User: The target is a Mut7-C RNAse domain-containing protein from the PVC group: MKIGCHCGALIVDQADDLPHKGHLIPDQEWFATCDAIDGAVIDPVAAGRMDKEAAYHLARRIISRSARLMWQCRACGRLYIDGLDGQLRCFVPQGEPADREVLRSRPGPAEPGAAADGGRDPGSS

The starting nanobody is: DVQLVESGGGLVQAGGSLRLSCAASGFTSSNSTTYWGRQAPGKGREWVSGILESMDLTAYASSVKGRFTISRDNAKNTLYLQMNNLKPEDTALYYCVKAVWSYDYRTGERITYDYWGQGTQVTVSS

This is the structural model for those sequences.
Amino acid sequence: MKIGCHCGALIVDQADDLPHKGHLIPDQEWFATCDAIDGAVIDPVAAGRMDKEAAYHLARRIISRSARLMWQCRACGRLYIDGLDGQLRCFVPQGEPADREVLRSRPGPAEPGAAADGGRDPGSS
Amino acid sequence: DVQLVESGGGLVQAGGSLRLSCAASGFTSSNSTTYWGRQAPGKGREWVSGILESMDLTAYASSVKGRFTISRDNAKNTLYLQMNNLKPEDTALYYCVKAVWSYDYRTGERITYDYWGQGTQVTVSS
Repeated sequence: MKIGCHCGALIVDQADDLPHKGHLIPDQEWFATCDAIDGAVIDPVAAGRMDKEAAYHLARRIISRSARLMWQCRACGRLYIDGLDGQLRCFVPQGEPADREVLRSRPGPAEPGAAADGGRDPGSS
Repeated sequence: DVQLVESGGGLVQAGGSLRLSCAASGFTSSNSTTYWGRQAPGKGREWVSGILESMDLTAYASSVKGRFTISRDNAKNTLYLQMNNLKPEDTALYYCVKAVWSYDYRTGERITYDYWGQGTQVTVSS
């Protein structure tokens, strides 16, 4: 997928683990997403009824169905959010220089561990 | 109260097809799944395929993926399971289940309810 930014740059979405792409779960759907994972995946697995492969796929689909996509232009910092009507909504950053890394993952901690600081996954926001 | 009635079972040759129906009556909550399970003689219950109602998401057990298709008719409040390329190991009592959940605001505890149909027999001869 490719998106033309208003600044003339091209936003490319053709790989995983992109530093300029995000997933937005609306707050009105946040607890419903958690409840759906609990009820549709965890409960049947704990009861010994649902196989592990089906559970993995359904949990990931619940998360992705609840999420809207976001992209940031790496040239100018404009943020594009997928609207419910299928049209992109564009937001222009304030301030100079523009923060162009709003969607980048948190850098890992220094040695050892290098593990990301907590509190940035979908289940904690 | 929710009641579930399955139909469409029978005897079929291996490689054949059947379509099961689960007619539901009573109220429906979006905080629920409706699914097909099966139980072969002398074996435990197996989850086969389901729909997560709030998101209209379908899922399939790996043993039936690509052969079975779940669907529903909201106007008739009926869940369907189209079973193609049937194998002798698909022989079982097939039943539908509605699993419903909610939270008790006073305690913060999760409450679950399961409503079960009586089942319809599917027998696949080799």

How does it sit on the target?

Reply: Every structure and outcome here is computed rather than measured. Numbering runs sequentially along each chain, not by an antibody scheme.

The nanobody covers a largely helical surface. In CDR2, L52, M55 and L57 gather around target I62, with L57 also reaching L58, R61 and R65. In CDR3, W101 rests on target G39 and R110 forms a salt bridge with D43. Binder Y35, W47 and W116 surround target loop residue R49, with the binder's like-charged R45 nearby.

User: What does D114E do?

Reply: It ranks better and becomes the running best. In CDR3, D114 only grazes target R49, whereas glutamate forms a salt bridge, probably thanks to its extra reach. Binder L52 loses contact with target A40.

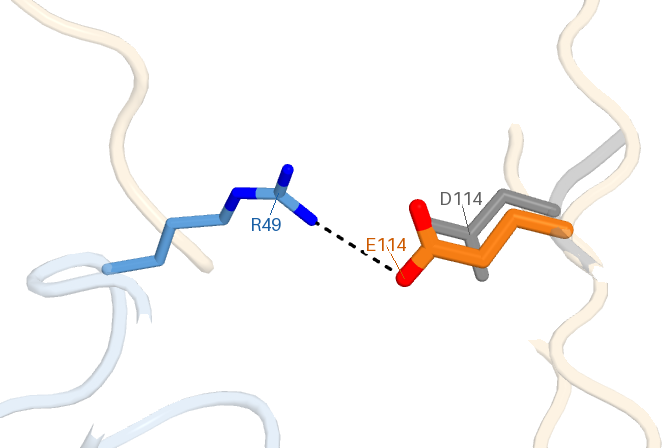
D114E beside target R49, with the old side chain gray, the new one orange and the target blue. Here and below, any dashes link polar atoms that lie close in one sampled model; only those that persist from model to model count as bonds in the text.

User: And L57G?

Reply: The design ranks far worse, with no reliable pose. Glycine removes the side chain lying against target L58, R61, I62 and R65, which probably leaves a hydrophobic patch uncovered.

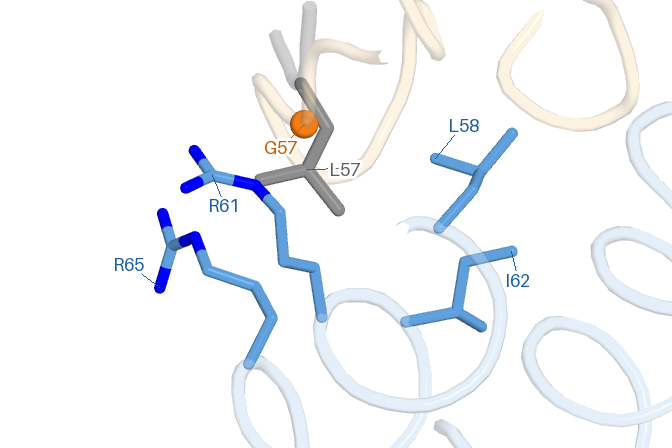
L57G with target L58, R61, I62 and R65.

User: What about L57F+R110L?

Reply: This pair also ranks far worse and cannot be placed confidently. Phenylalanine may crowd leucine's site, and L110 cannot keep the salt bridge to target D43, but their effects are not separated.

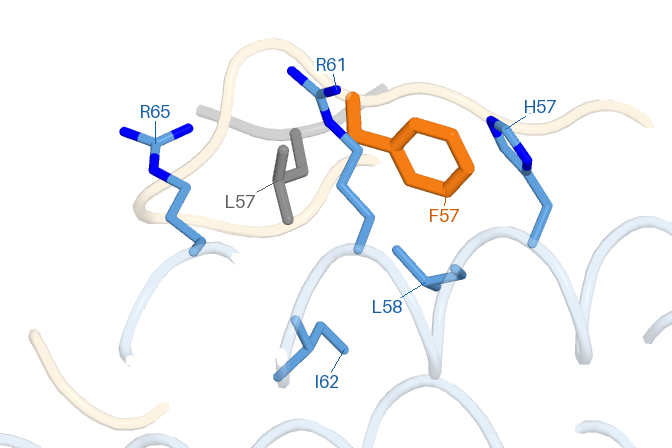
L57F with target H57, L58, R61, I62 and R65.

User: How does R106G+R110Y+I111T fare?

Reply: It ranks worse. Y110 still touches target D38 and replaces the salt bridge with hydrogen bonds to D43 and the G39 backbone. Binder Y105 gains contacts with target F31 and D35, while positions 106 and 111 have no stable contact before or after. The lost charge pairing may outweigh the gains.

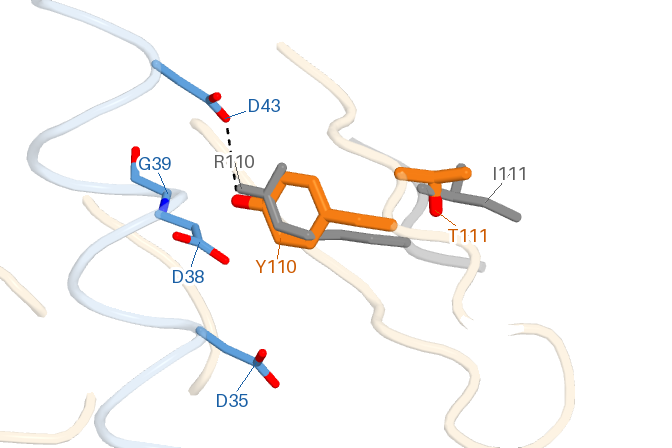
R110Y+I111T with target D35, D38, G39 and D43.

User: And R110Y alone?

Reply: It ranks far worse than the running best. The salt bridge to target D43 is forfeited, and no dependable pose emerges. The contacts don't establish why tyrosine costs less alongside the other two mutations.

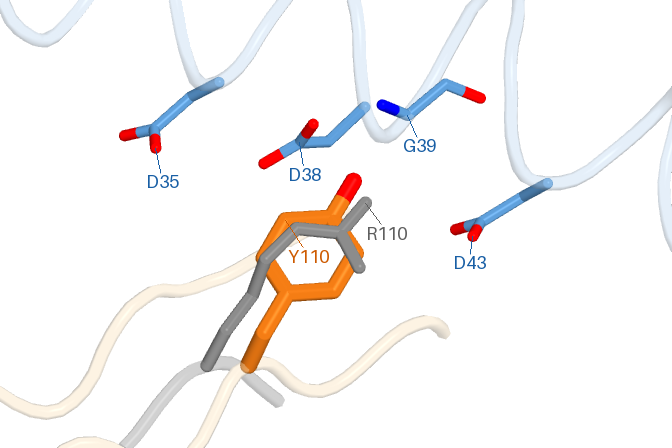
R110Y with target D35, D38, G39 and D43.

User: What happens with L57E+T58D+A59I?

Reply: These rank far worse, leaving the placement uncertain. Originally, binder T58 makes a backbone hydrogen bond to target R61, and A59 touches target L58. Despite the nearby arginines, acids may suit this partly hydrophobic patch poorly, though no single mutation can be blamed.

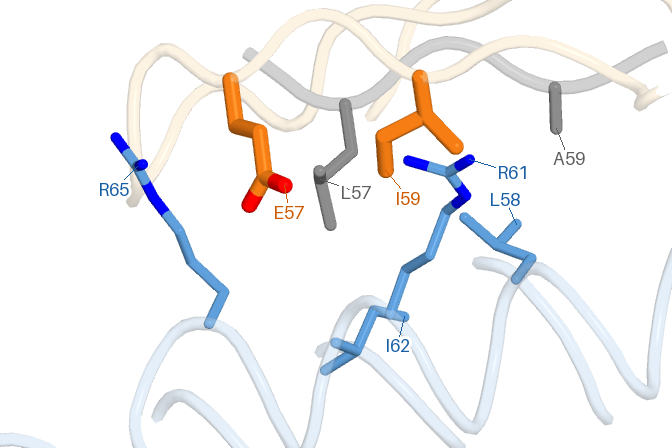
L57E+A59I with target L58, R61, I62 and R65.

User: What about Y103H+R110I?

Reply: The pair ranks better and joins D114E in the running best. Where Y103 only brushes target D35, histidine hydrogen-bonds to it and lies against both D35 and F31. I110 gives up the salt bridge but contacts target D35 and D38, and binder Y105 reaches target F31. CDR3 seems to fit this helix more closely.

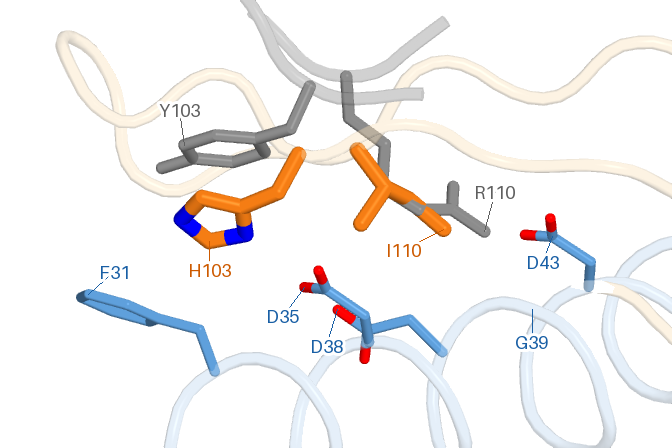
Y103H+R110I with target F31, D35, D38, G39 and D43.

User: What if H103Y restores the tyrosine?

Reply: That ranks far worse, with no trustworthy pose. I110 therefore appears to depend on H103, whose hold on target F31 and D35 may compensate for the missing salt bridge.

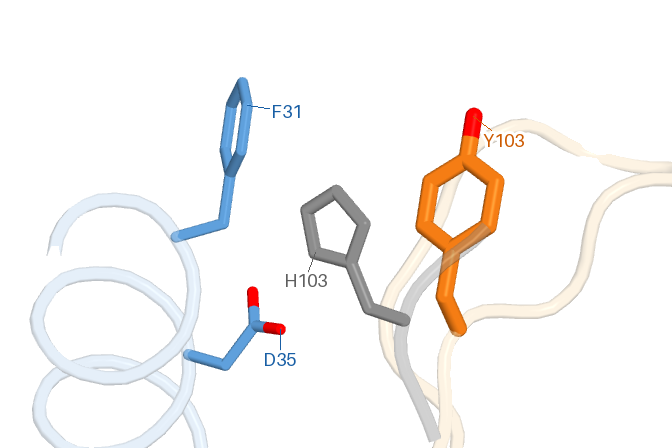
H103Y with target F31 and D35.

User: How about M55V+L57W+Y105G?

Reply: The design ranks far worse, and the pose shifts. V55 lacks methionine's backbone hydrogen bond to target R65, W57 leaves target I62 and R65 for M50, A54 and H57, and G105 loses target F31. Binder W47 gains other contacts but loses its backbone bond to target R49. Tryptophan's bulk may drive the shift, though it is not isolated.

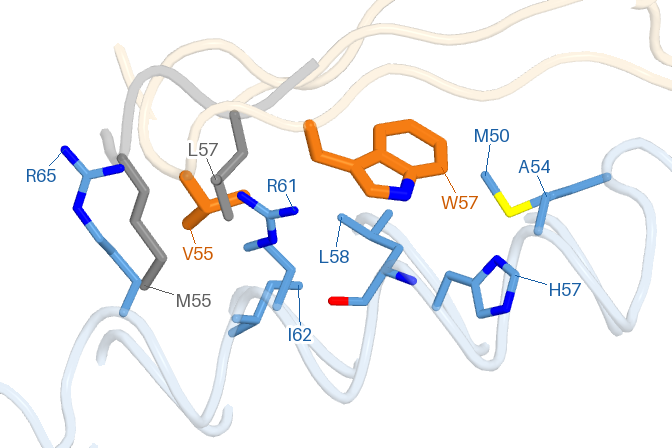
M55V+L57W with target M50, A54, H57, L58, R61, I62 and R65.

User: What does T33M do?

Reply: It ranks about the same, so the running best stands. Both side chains at this CDR1 position touch target A40, and binder W101 now reaches A40 too, without evident benefit.

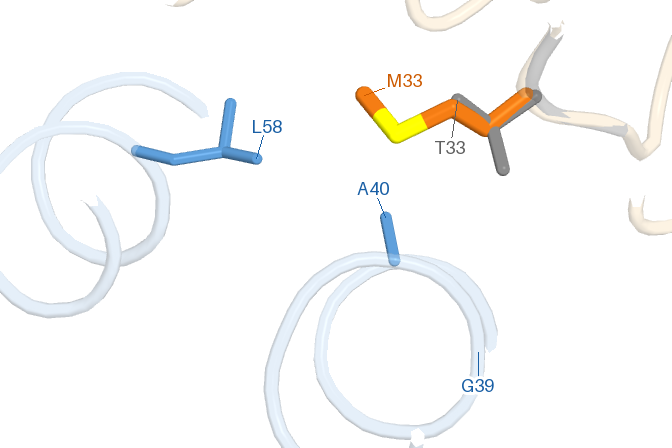
T33M with target G39, A40 and L58.

User: And L52R+L57I+T112I?

Reply: This combination ranks far worse and has no convincing placement. Arginine puts a charge where L52 meets the nonpolar target residues A36 and I62, while I112 cannot make threonine's hydrogen bond to target D43. Either could hurt, and the share due to L57I is unclear.

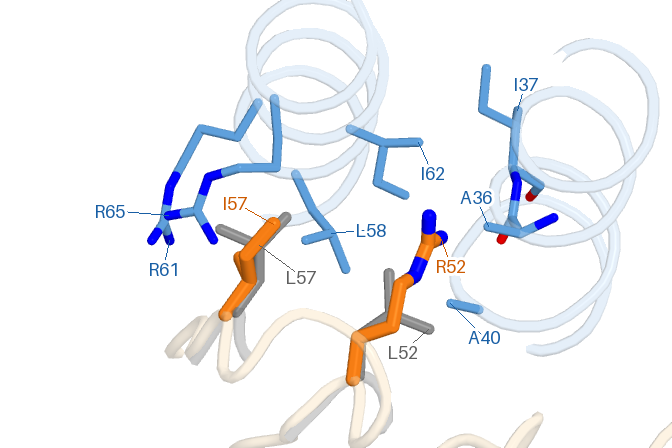
L52R+L57I laid onto the earlier design's pose, with target A36, A40, L58, R61, I62 and R65.

User: What about T33M+I111T+T112S?

Reply: It ranks better, and all three enter the running best. M33 still touches target A40, position 111 still has no stable contact, and S112 only skims target D43, losing the hydrogen bond. Elsewhere, binder S62 gains target E53 and W101 gains A40. These contacts don't clearly explain the improvement, and no one mutation earns the credit.

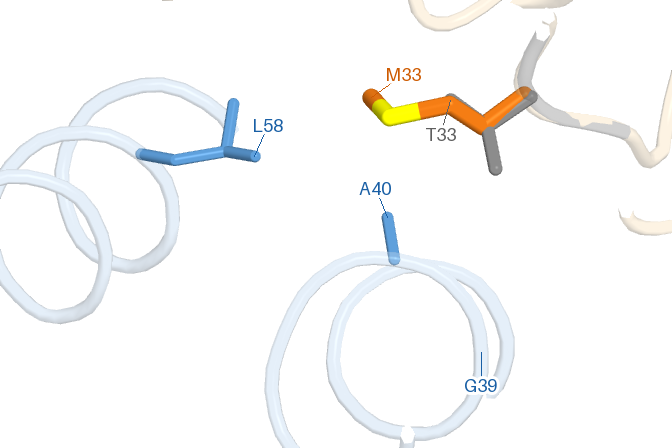
T33M with target G39, A40 and L58.

User: How does L57I do alone?

Reply: The ranking is essentially unchanged, and leucine stays. Isoleucine covers the same target residues, R61, I62 and R65, although binder M55 stops resting against R65. A similarly sized aliphatic side chain seems acceptable, which points toward L52R or T112I in the earlier combination.

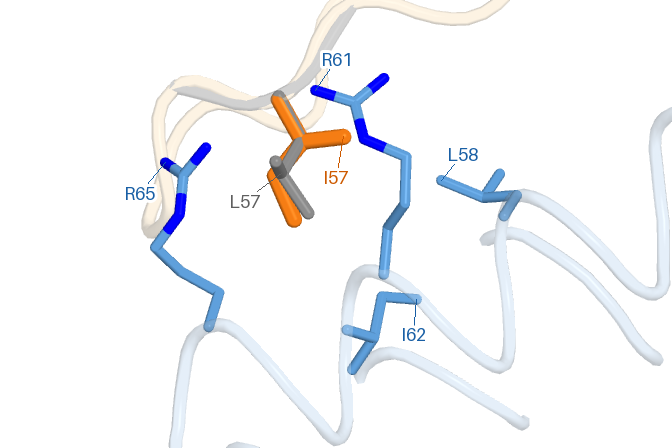
L57I with target L58, R61, I62 and R65.

User: And M33L+H103Y?

Reply: Together they rank far worse, without a reliable pose. Leucine's effect on the contact with target A40 is unknown. Losing histidine's hold on target F31 and D35 is the likelier cause, given the earlier result for H103Y alone.

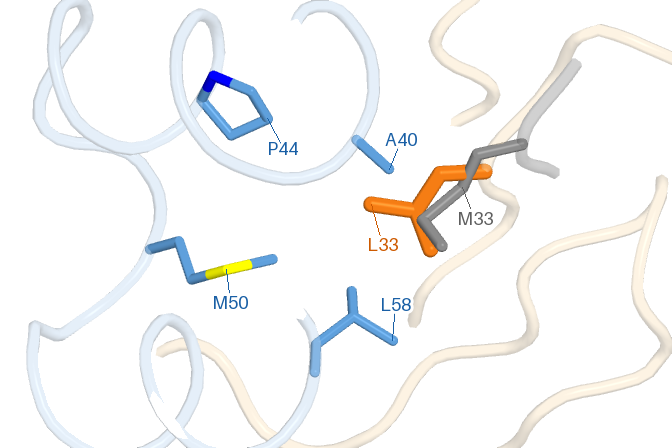
M33L with target A40, P44, M50 and L58.

User: What does W101G+I110Y do?

Reply: It ranks far worse. W101 spreads over target D35, A36, G39 and A40, whereas glycine scarcely reaches D35. Y110 keeps isoleucine's partners, and binder H103 adds a backbone hydrogen bond to target D35. Losing the broad ring plausibly matters, but tyrosine at 110 also fares poorly in earlier designs.

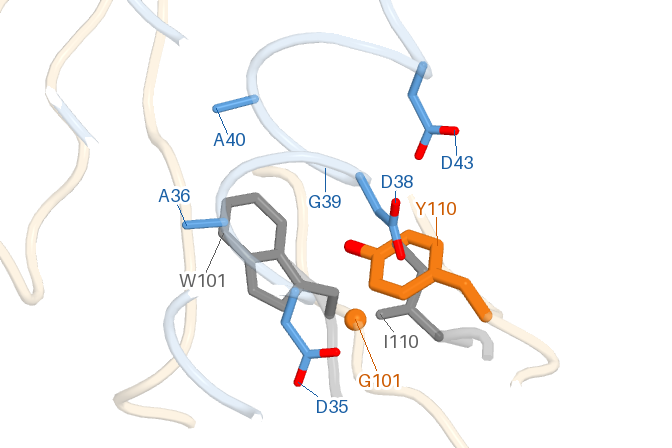
W101G+I110Y with target D35, A36, D38, G39, A40 and D43.

User: How about Y35M?

Reply: This one ranks worse. Methionine touches target P44 instead of hydrogen-bonding to R49. Despite new packing elsewhere, the backbone bonds from binder W47 to target R49 and from S62 to D51 disappear, suggesting that tyrosine helps seat this target loop.

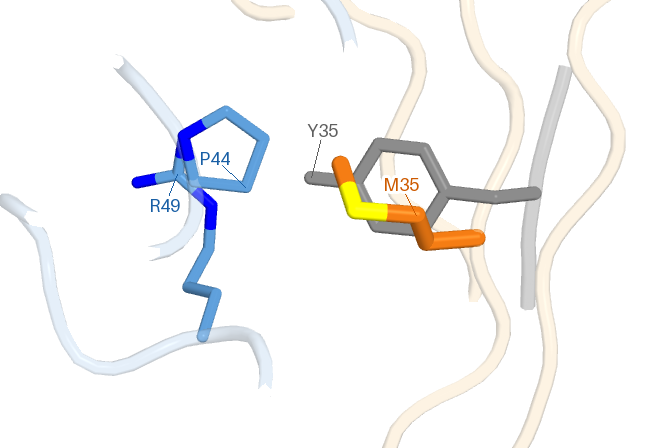
Y35M with target P44 and R49.

User: And A59E?

Reply: It ranks about level and is not kept. Alanine touches only target L58; glutamate adds A54 and H57, with hydrogen bonds to H57 and the L58 backbone. The cost of partly burying a charge may cancel those gains.

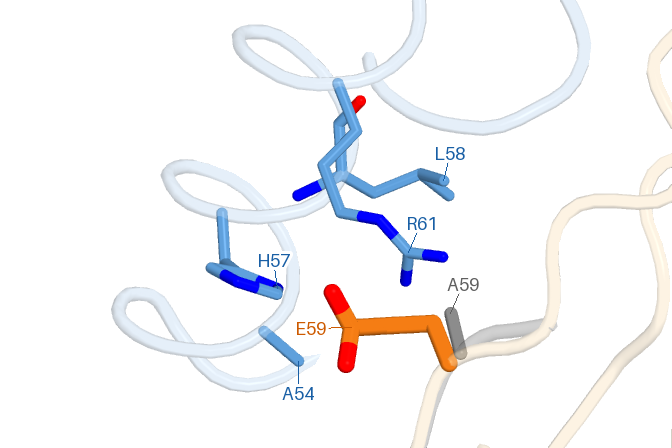
A59E with target A54, H57, L58 and R61.

User: What about Y35W+L57I?

Reply: The pair ranks much the same, so neither is carried forward. W35 lies against target R49 in place of the hydrogen bond, and I57 keeps leucine's contacts. Set beside Y35M, this suggests that an aromatic ring matters more than the hydroxyl.

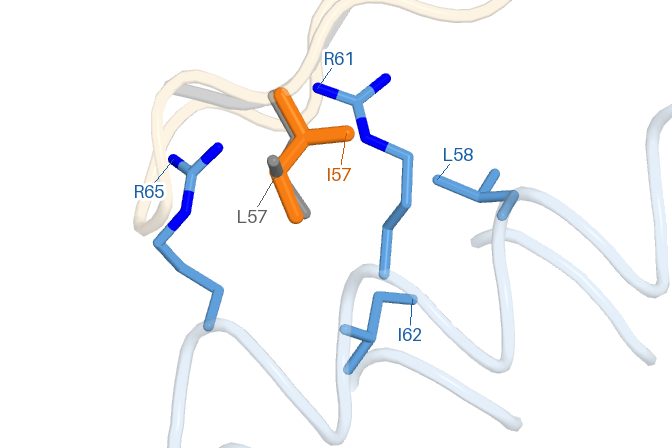
L57I with target L58, R61, I62 and R65.

User: Which design is best overall, and what does this target want?

Reply: The best carries T33M+Y103H+R110I+I111T+T112S+D114E and ranks far better than the start, with a moderately confident predicted interface. Its sequence is: DVQLVESGGGLVQAGGSLRLSCAASGFTSSNSMTYWGRQAPGKGREWVSGILESMDLTAYASSVKGRFTISRDNAKNTLYLQMNNLKPEDTALYYCVKAVWSHDYRTGEITSYEYWGQGTQVTVSS

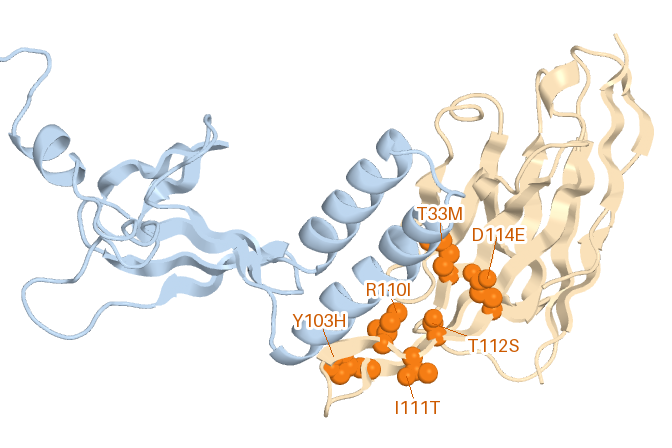
The final complex, with the target pale blue, the binder pale orange and the mutated side chains as orange spheres.

The predictions favor a binder that holds three patches. Around target R49, they favor glutamate at binder position 114, an aromatic residue at 35 and an intact W47 backbone bond. Against target R61, I62 and R65, they favor leucine or isoleucine at 57, with hydrophobic L52 and M55 retained. Along target F31 to A40, they favor histidine at 103 paired with isoleucine at 110, supported by the rings of W101 and Y105, though neither ring is tested alone.

They disfavor glycine at binder position 57, methionine at 35, tyrosine at 110, and tyrosine at 103 alongside I110. Combinations that put aromatic bulk or charge at 57, or charge at 52, also rank far worse. Extra contacts alone, as with A59E, need not improve predicted binding.